Student: How does a binder grip a largely helical surface where greasy side chains lie among charged ones? That is the problem this CRISPR-associated protein from Parabacteroides poses for a nanobody.

The target sequence: MFINLSNHPSTNWSEKQLADARQYGDIVEYPFPDIPATEGEGYVASLSMEYAHEIIERYDPSEDVVHIMGEMCFSFALVRLLRKSGFVCVASTSERIVKEDRPGHKEVFFNFIRFRQYGFL

The starting nanobody: EVQLVESGGGLVQPGRSLTLSCAASGFINDLNLMGWYRQAPGKQRELVAAIFGDFAASADSVKGRFTISRDNAKNSIYLQMNSLRPEDTALYYCARIRATNGKRHTVWGQGTQVTVSS

Co-folded model of the target and the binder:
């Protein structure tokens, strides 16, 4: 399984991103939680423990990869918990492309490039 | 089903320390998500601290004062409460939290009363 724990559902991914993800396994959607800006470290830590607990109960670290992208403090805590249990965690990389389609007007595109593994060890 | 029994509550003066204990009748280990909750009169039950694997965290309202710990050999978790304040007065519950297939199942203890008063 390739577990998409992000705010970007795979239905919106490019053909390249879908193809690269499927080299890891079938894509499963796992919505990223809302992390209210007013909440502190205790909230983030407890919610990351809940998410890690469910993922460890439900998936196999030898078979399944977790794609994590969203609020940085929650993502960092969750990655640490999952990697301690043996999961490979990855993020997407992209390039920012700026095109000027008329004078004084710029459009910004983000093209997926690769998956990059969190941490080493 | 695991059963949880809290102890160590009581009446204490502001600024003092207290240690709560929670003994489990069933096996607990690092794979269990365990926590302490509290409920003051007229308030909703709130998370105080949680422990899972190597991670332990306290709620922001008690951060730096309360510390959760686990002793797997004694099948127990603890809450060390320092610098107690009157607003910490509540019924304190030990909990085991399971999340499976999107369903949350929490096992609660009976609670132990902590009262902080002059």
């Amino acid at each position: 399984m390739f577990i998409n724990l992000s705010n970007h559902p795979s239905t919106n991914w490019s053909e390249k991103q879908l193809a690269d993800a499927r080299q890891y396994g079938d894509i499963v959607e796992y919505p990223f939680p809302d992390i209210p800006a007013t909440e502190g470290e205790g909230y983030v830590a407890s919610l990351s423990m809940e998410y890690a607990h469910e993922i460890i109960e439900r998936y196999d670290p030898s078979e399944d990869v977790v794609h994590i992208m969203g609020e940085m403090c929650f993502s960092f805590a969750l990655v640490r918990l999952l990697r301690k249990s043996g999961f490979v965690c990855v993020a997407s990389t992209s390039e920012r492309i700026v095109k000027e389609d008329r004078p004084g007007h710029k459009e910004v595109f983000f093209n997926f490039i690769r998956f990059r593994q969190y941490g080493f060890l | 089903e695991v059963q949880l029994v809290e102890s160590g509550g009581g009446l204490v003066q502001p600024g003092r320390s207290l240690t709560l204990s929670c003994a489990a009748s069933g096996f607990i280990n690092d794979l269990n998500l365990m926590g302490w909750y509290r409920q003051a009169p007229g308030k909703q039950r709130e998370l105080v601290a949680a422990i899972f694997g190597d991670f332990a965290a306290s709620a922001d309202s008690v951060k730096g004062r309360f510390t959760i710990s686990r002793d797997n050999a004694k099948n127990s978790i603890y809450l060390q409460m320092n610098s107690l304040r009157p607003e910490d007065t509540a019924l304190y519950y030990c909990a085991r939290i399971r999340a499976t297939n999107g369903k949350r199942h929490t096992v609660w203890g009976q609670g132990t009363q902590v009262t902080v008063s002059s």

Tutor: In general, it has to cover nonpolar surface without stranding charges away from water or a partner. Here the structures and the effects on binding are all computed, not measured. Numbering runs sequentially along each chain and follows no antibody scheme. Each mutant is compared with the incumbent, the best design so far.

Student: Label the binder's Phe52 to Gly mutant as a gain, a loss or neutral for binding.

Tutor: A large predicted loss. Phe52, in CDR2, rests against the target's helical Met49, Ala52, His53 and Ile56. With glycine, the complex cannot be modelled with confidence, probably because the ring covering that patch is gone.

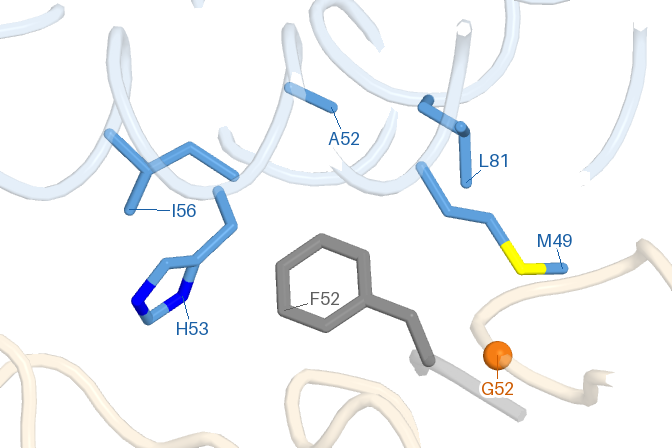
Phe52 to Gly, with the old side chain gray, the new residue orange, and target Met49, Ala52, His53, Ile56 and Leu81 blue. These views use one predicted model apiece and draw its polar contacts as dashes; the text follows the consensus of the predictions, so the two can differ.

Student: How does Ile97 to His compare with the incumbent?

Tutor: It probably matches it. Ile97, in CDR3, only grazes target His53, while histidine makes a backbone hydrogen bond with that residue. The bond brings no evident advantage, so isoleucine stays.

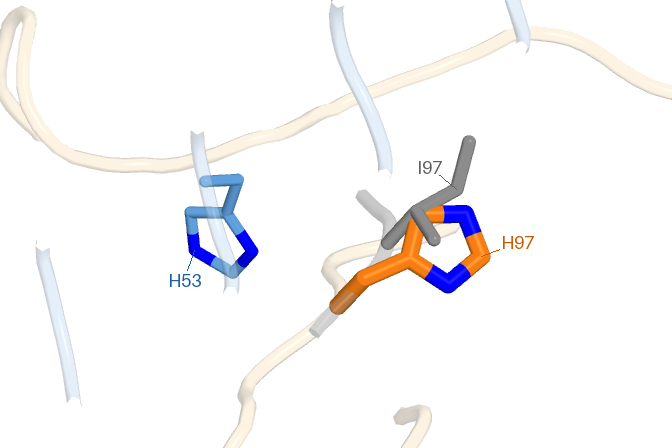
Ile97 to His, beside target His53.

Student: Would you expect Phe52 to Ser to destabilise the complex?

Tutor: Yes, it is likely to be greatly destabilised. The ring's packing around target Met49 and Ile56 gives way to an uncertain binding position. A small polar side chain seems no better a replacement than glycine.

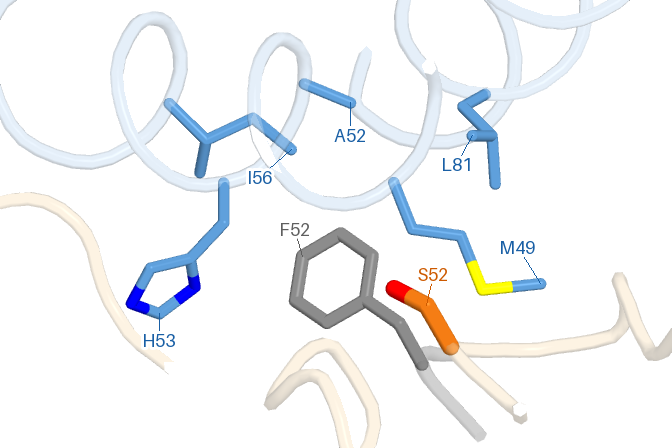
Phe52 to Ser, with target Met49, Ala52, His53, Ile56 and Leu81.

Student: Tell me whether Arg104 to Asn affects binding.

Tutor: It seems to: predicted binding weakens sharply. Arg104, in CDR3, forms a salt bridge with target Glu50, and the mutant has no reliable placement. Asparagine is shorter and uncharged, so losing that pairing is the likely cause.

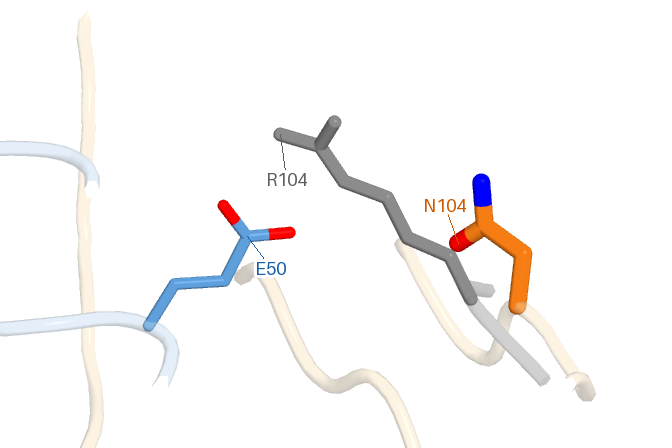
Arg104 to Asn, beside target Glu50.

Student: Is Ala99 to Phe a gain, a loss or neutral?

Tutor: A predicted gain. This CDR3 alanine hardly reaches target His53 and Glu54, whereas phenylalanine lies against Glu50 and Glu54. Glutamates have nonpolar carbons beneath their charged tips, which the ring plausibly covers. Phe99 joins the incumbent.

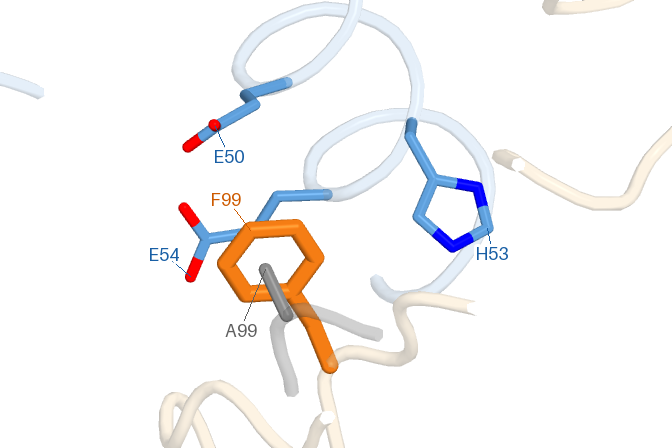
Ala99 to Phe, with target Glu50, His53 and Glu54.

Student: Evaluate Ala56 to Thr against that incumbent.

Tutor: It probably performs about the same. Either side chain at this CDR2 position just brushes target Met49. The binder's neighbouring Ala57 gains packing against target Ala45 and Met49, but without clear benefit, so Ala56 remains.

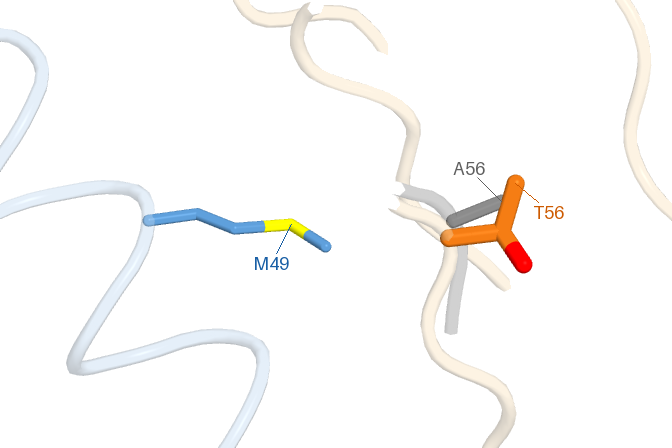
Ala56 to Thr, beside target Met49.

Student: Would Gly53 to Leu destabilise the complex?

Tutor: No, the prediction is a more stable complex. Gly53, in CDR2, has no consistent contact, while leucine reaches target Leu81 and Lys84. It probably buries nonpolar surface on that leucine and along the lysine's hydrocarbon stem. Leu53 is carried forward with Phe99.

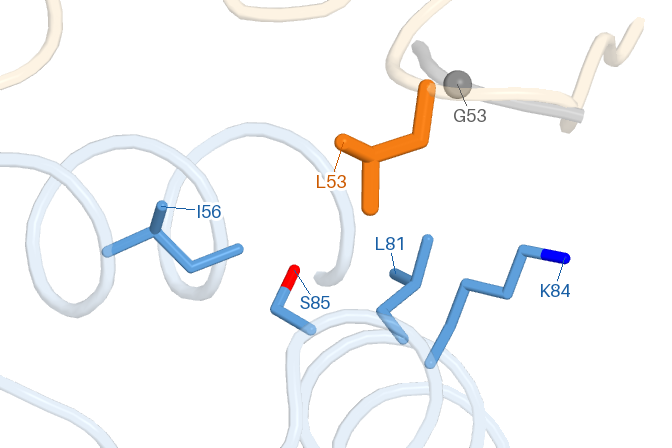
Gly53 to Leu, with target Ile56, Leu81, Lys84 and Ser85.

Student: Does Leu33 to Trp affect binding?

Tutor: It seems to: modelled binding is far weaker. Leu33, in CDR1, sits against target Met49, Glu50 and His53. Tryptophan keeps Met49 and His53 but loses Glu50, and may be too bulky to settle there. A new hydrogen bond from the binder's framework Asp60 to the backbone of target Tyr43 does not compensate.

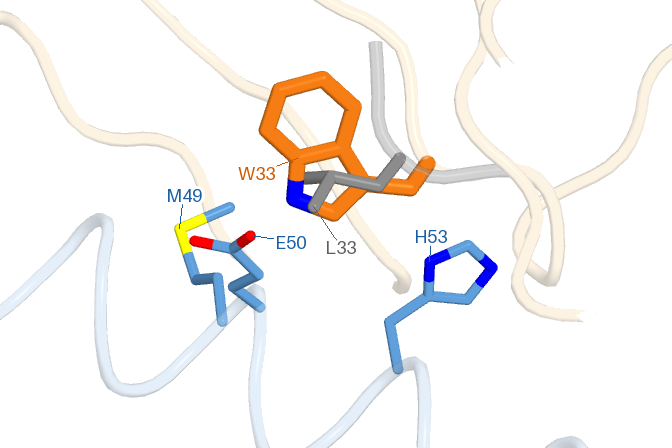
Leu33 to Trp, with target Met49, Glu50 and His53.

Student: How would you label Leu53 to Trp: gain, loss or neutral?

Tutor: A predicted loss. Tryptophan retains leucine's contacts with target Leu81 and Lys84 and adds Ile56 and Ser85, but the binder's Phe52 loses its packing against target Ala52. The larger ring may be disturbing its neighbour, so more contact need not mean a better fit.

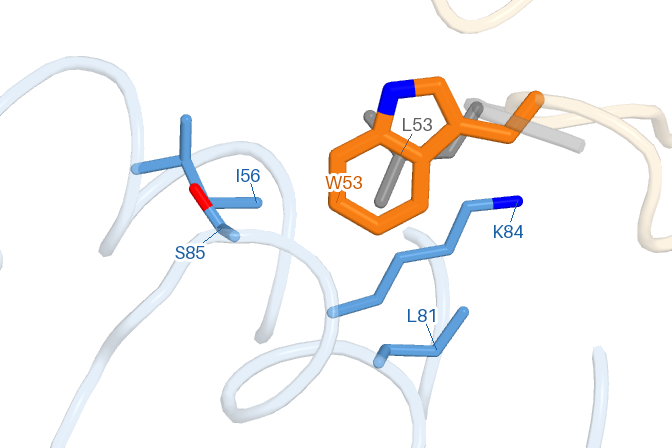
Leu53 to Trp, with target Ile56, Leu81, Lys84 and Ser85.

Student: How does Thr100 to Ile fare against the incumbent?

Tutor: They are probably level. Thr100, in CDR3, only skims target Glu54, and isoleucine finds no lasting partner. Neither seems to contribute much, and threonine stays.

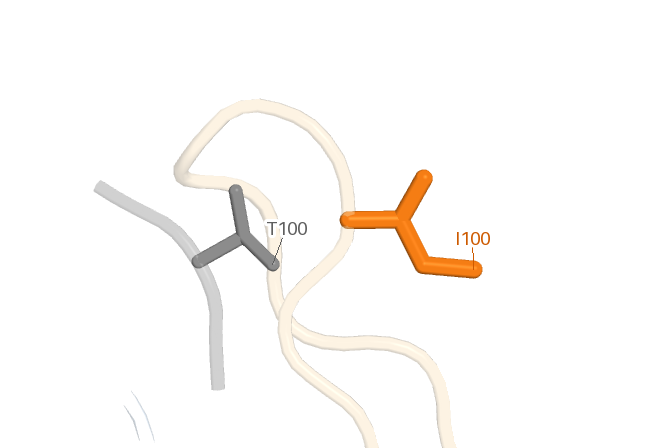
Thr100 to Ile, with the old binder laid onto the new pose and no target residue near enough to draw.

Student: Would you expect Gly102 to Leu to make the complex less stable?

Tutor: No, I would expect it to be stabilised. In the incumbent, this CDR3 glycine makes no persistent contact. Leucine nestles against target Tyr30, Pro31 and Tyr51 and makes a backbone hydrogen bond to Glu54. Glycine has that bond too in the starting design, so the distinctive addition appears to be nonpolar packing against those rings. Leu102 is kept.

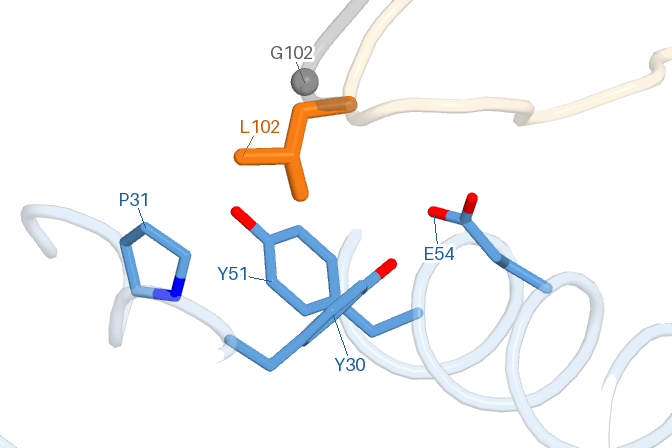
Gly102 to Leu, with target Tyr30, Pro31, Tyr51 and Glu54.

Student: Tell me whether Asp54 to Trp changes binding.

Tutor: Apparently so: predicted binding weakens. Asp54, in CDR2, forms a salt bridge with target Lys84, which tryptophan trades for packing against Arg80 and Lys84. The binder's Phe55 also exchanges its contacts with those residues for target Ala45 and Met49. The lost charge pair, the rearrangement or both could be responsible.

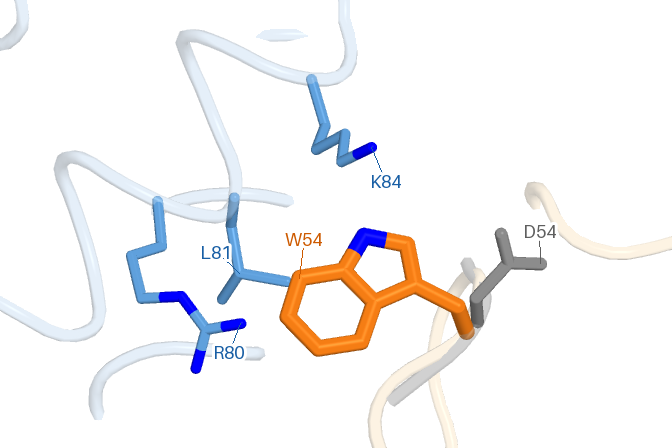
Asp54 to Trp, with target Arg80, Leu81 and Lys84.

Student: Gain, loss or neutral for Leu33 to Ile?

Tutor: Neutral, as modelled. Isoleucine meets the same target residues, Met49, Glu50 and His53, presumably because it shares leucine's size and greasiness. The binder's Asp60 is no longer close to the like charge of target Glu39, but no advantage shows. Leu33 stays.

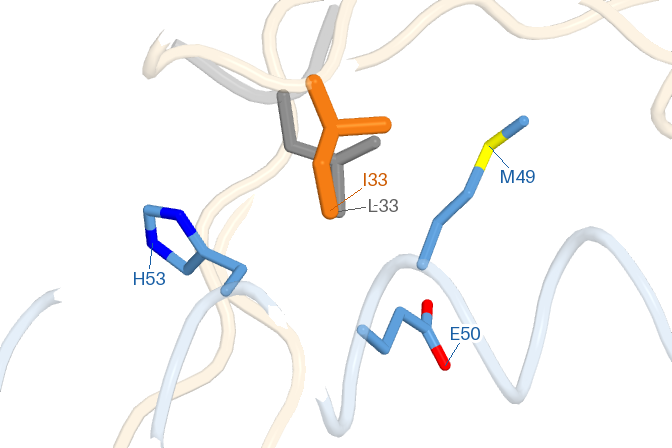
Leu33 to Ile, with target Met49, Glu50 and His53.

Student: Evaluate Leu53 to Val against the incumbent.

Tutor: It probably underperforms. Where leucine presses against target Leu81 and Lys84, valine only grazes Lys84 and Ser85, and the binder's Phe55 loses its Lys84 contact too. Valine is nonpolar but seems too short.

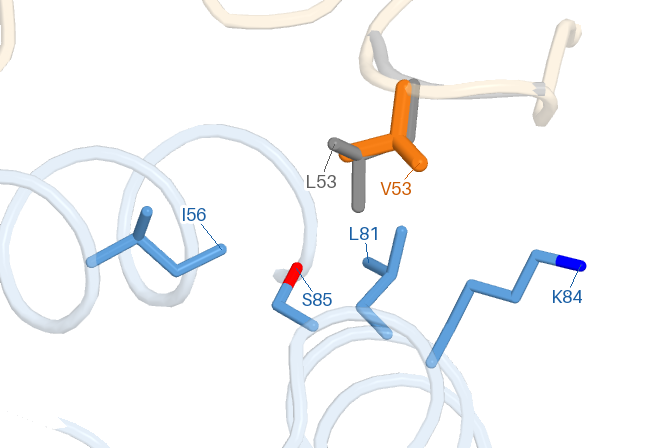
Leu53 to Val, with target Ile56, Leu81, Lys84 and Ser85.

Student: Would Leu53 to Asn destabilise the complex?

Tutor: Yes, that is the prediction. Packing against target Leu81 and Lys84 dwindles to glancing contact with Lys84 and Ser85. Asparagine branches as leucine does, but its polar amide probably suits this patch less well. The incumbent keeps Leu53.

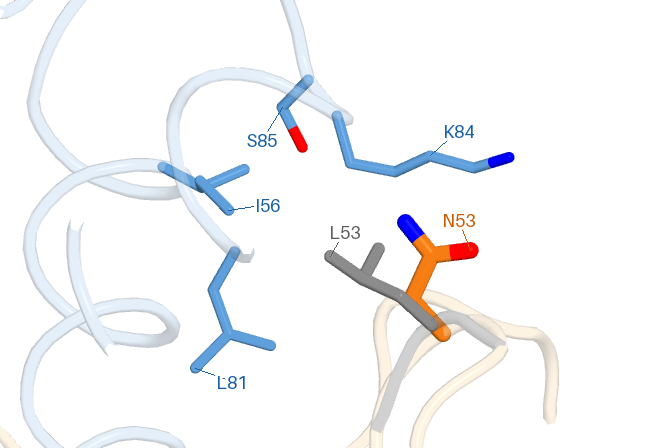
Leu53 to Asn, with target Ile56, Leu81, Lys84 and Ser85.

Student: Does Leu31 to Tyr affect binding?

Tutor: It doesn't appear to in the predictions. Leu31, in CDR1, lightly touches target His53 and Ile56, and tyrosine makes fuller contact with Ile56. The contacts don't explain why that brings no benefit. Leucine remains.

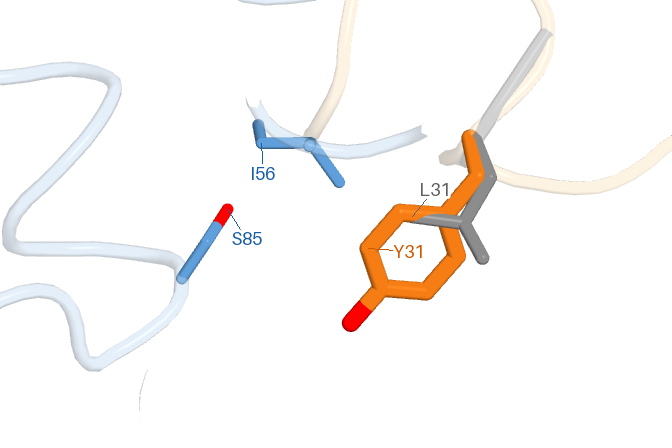
Leu31 to Tyr, with target Ile56 and Ser85.

Student: Label Phe52 to Pro as a gain, a loss or neutral.

Tutor: A large predicted loss. The ring that covers target Met49, Ala52, His53 and Ile56 is gone, and no dependable arrangement emerges. Proline may also strain the loop, but the missing ring is what it shares with glycine and serine.

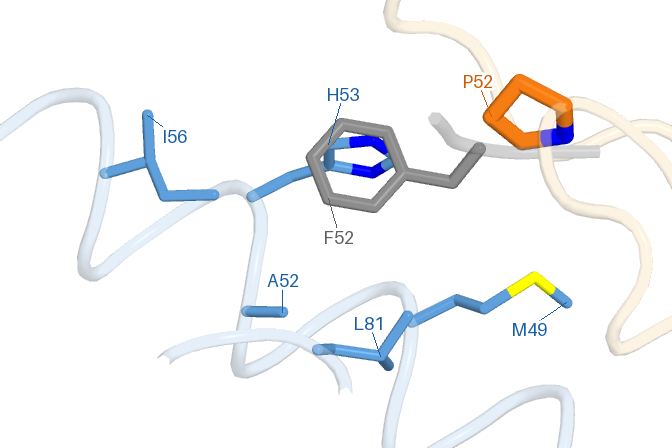
Phe52 to Pro, with target Met49, Ala52, His53, Ile56 and Leu81.

Student: Which design ranks best overall?

Tutor: The one combining Ala99 to Phe, Gly53 to Leu and Gly102 to Leu. It is predicted to be far better than the start, with a confidently modelled interface.

Its sequence: EVQLVESGGGLVQPGRSLTLSCAASGFINDLNLMGWYRQAPGKQRELVAAIFLDFAASADSVKGRFTISRDNAKNSIYLQMNSLRPEDTALYYCARIRFTNLKRHTVWGQGTQVTVSS

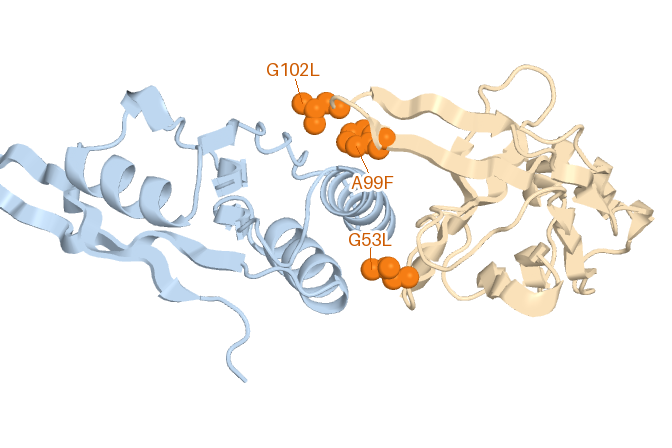
The whole final complex, with the target pale blue, the binder pale orange and the side chains that differ from the start as orange spheres.

Student: So what does this target want from a binder?

Tutor: The predictions favour nonpolar side chains sized to their patches. On the binder, that means phenylalanine at 52 and leucine or isoleucine at 33, both over target Met49 and His53. Leu53 and Phe55 cover the area around target Leu81 and Lys84. In the final model, Phe99 lies against target Glu50 and Tyr51, and Leu102 against target Tyr30, Pro31 and Tyr51.

They also favour keeping charge pairs: binder Arg104 with target Glu50, and binder Asp54 with target Lys84. The binder's Lys63 and Arg98 pair with target Glu41 and Glu57 respectively, and its Asp60 and Asn101 add hydrogen bonds, though no substitution tests these.

Student: And what should a design avoid?

Tutor: The predictions disfavour replacing the ring at binder position 52 with a small residue, giving up the salt bridges at 54 and 104, putting tryptophan at 33 or 53, and going shorter or polar at 53. The substitutions tried at 31, 56, 97 and 100 make little difference. What they favour is extending a small residue to reach nearby nonpolar surface while leaving the existing packing and charge pairs in place.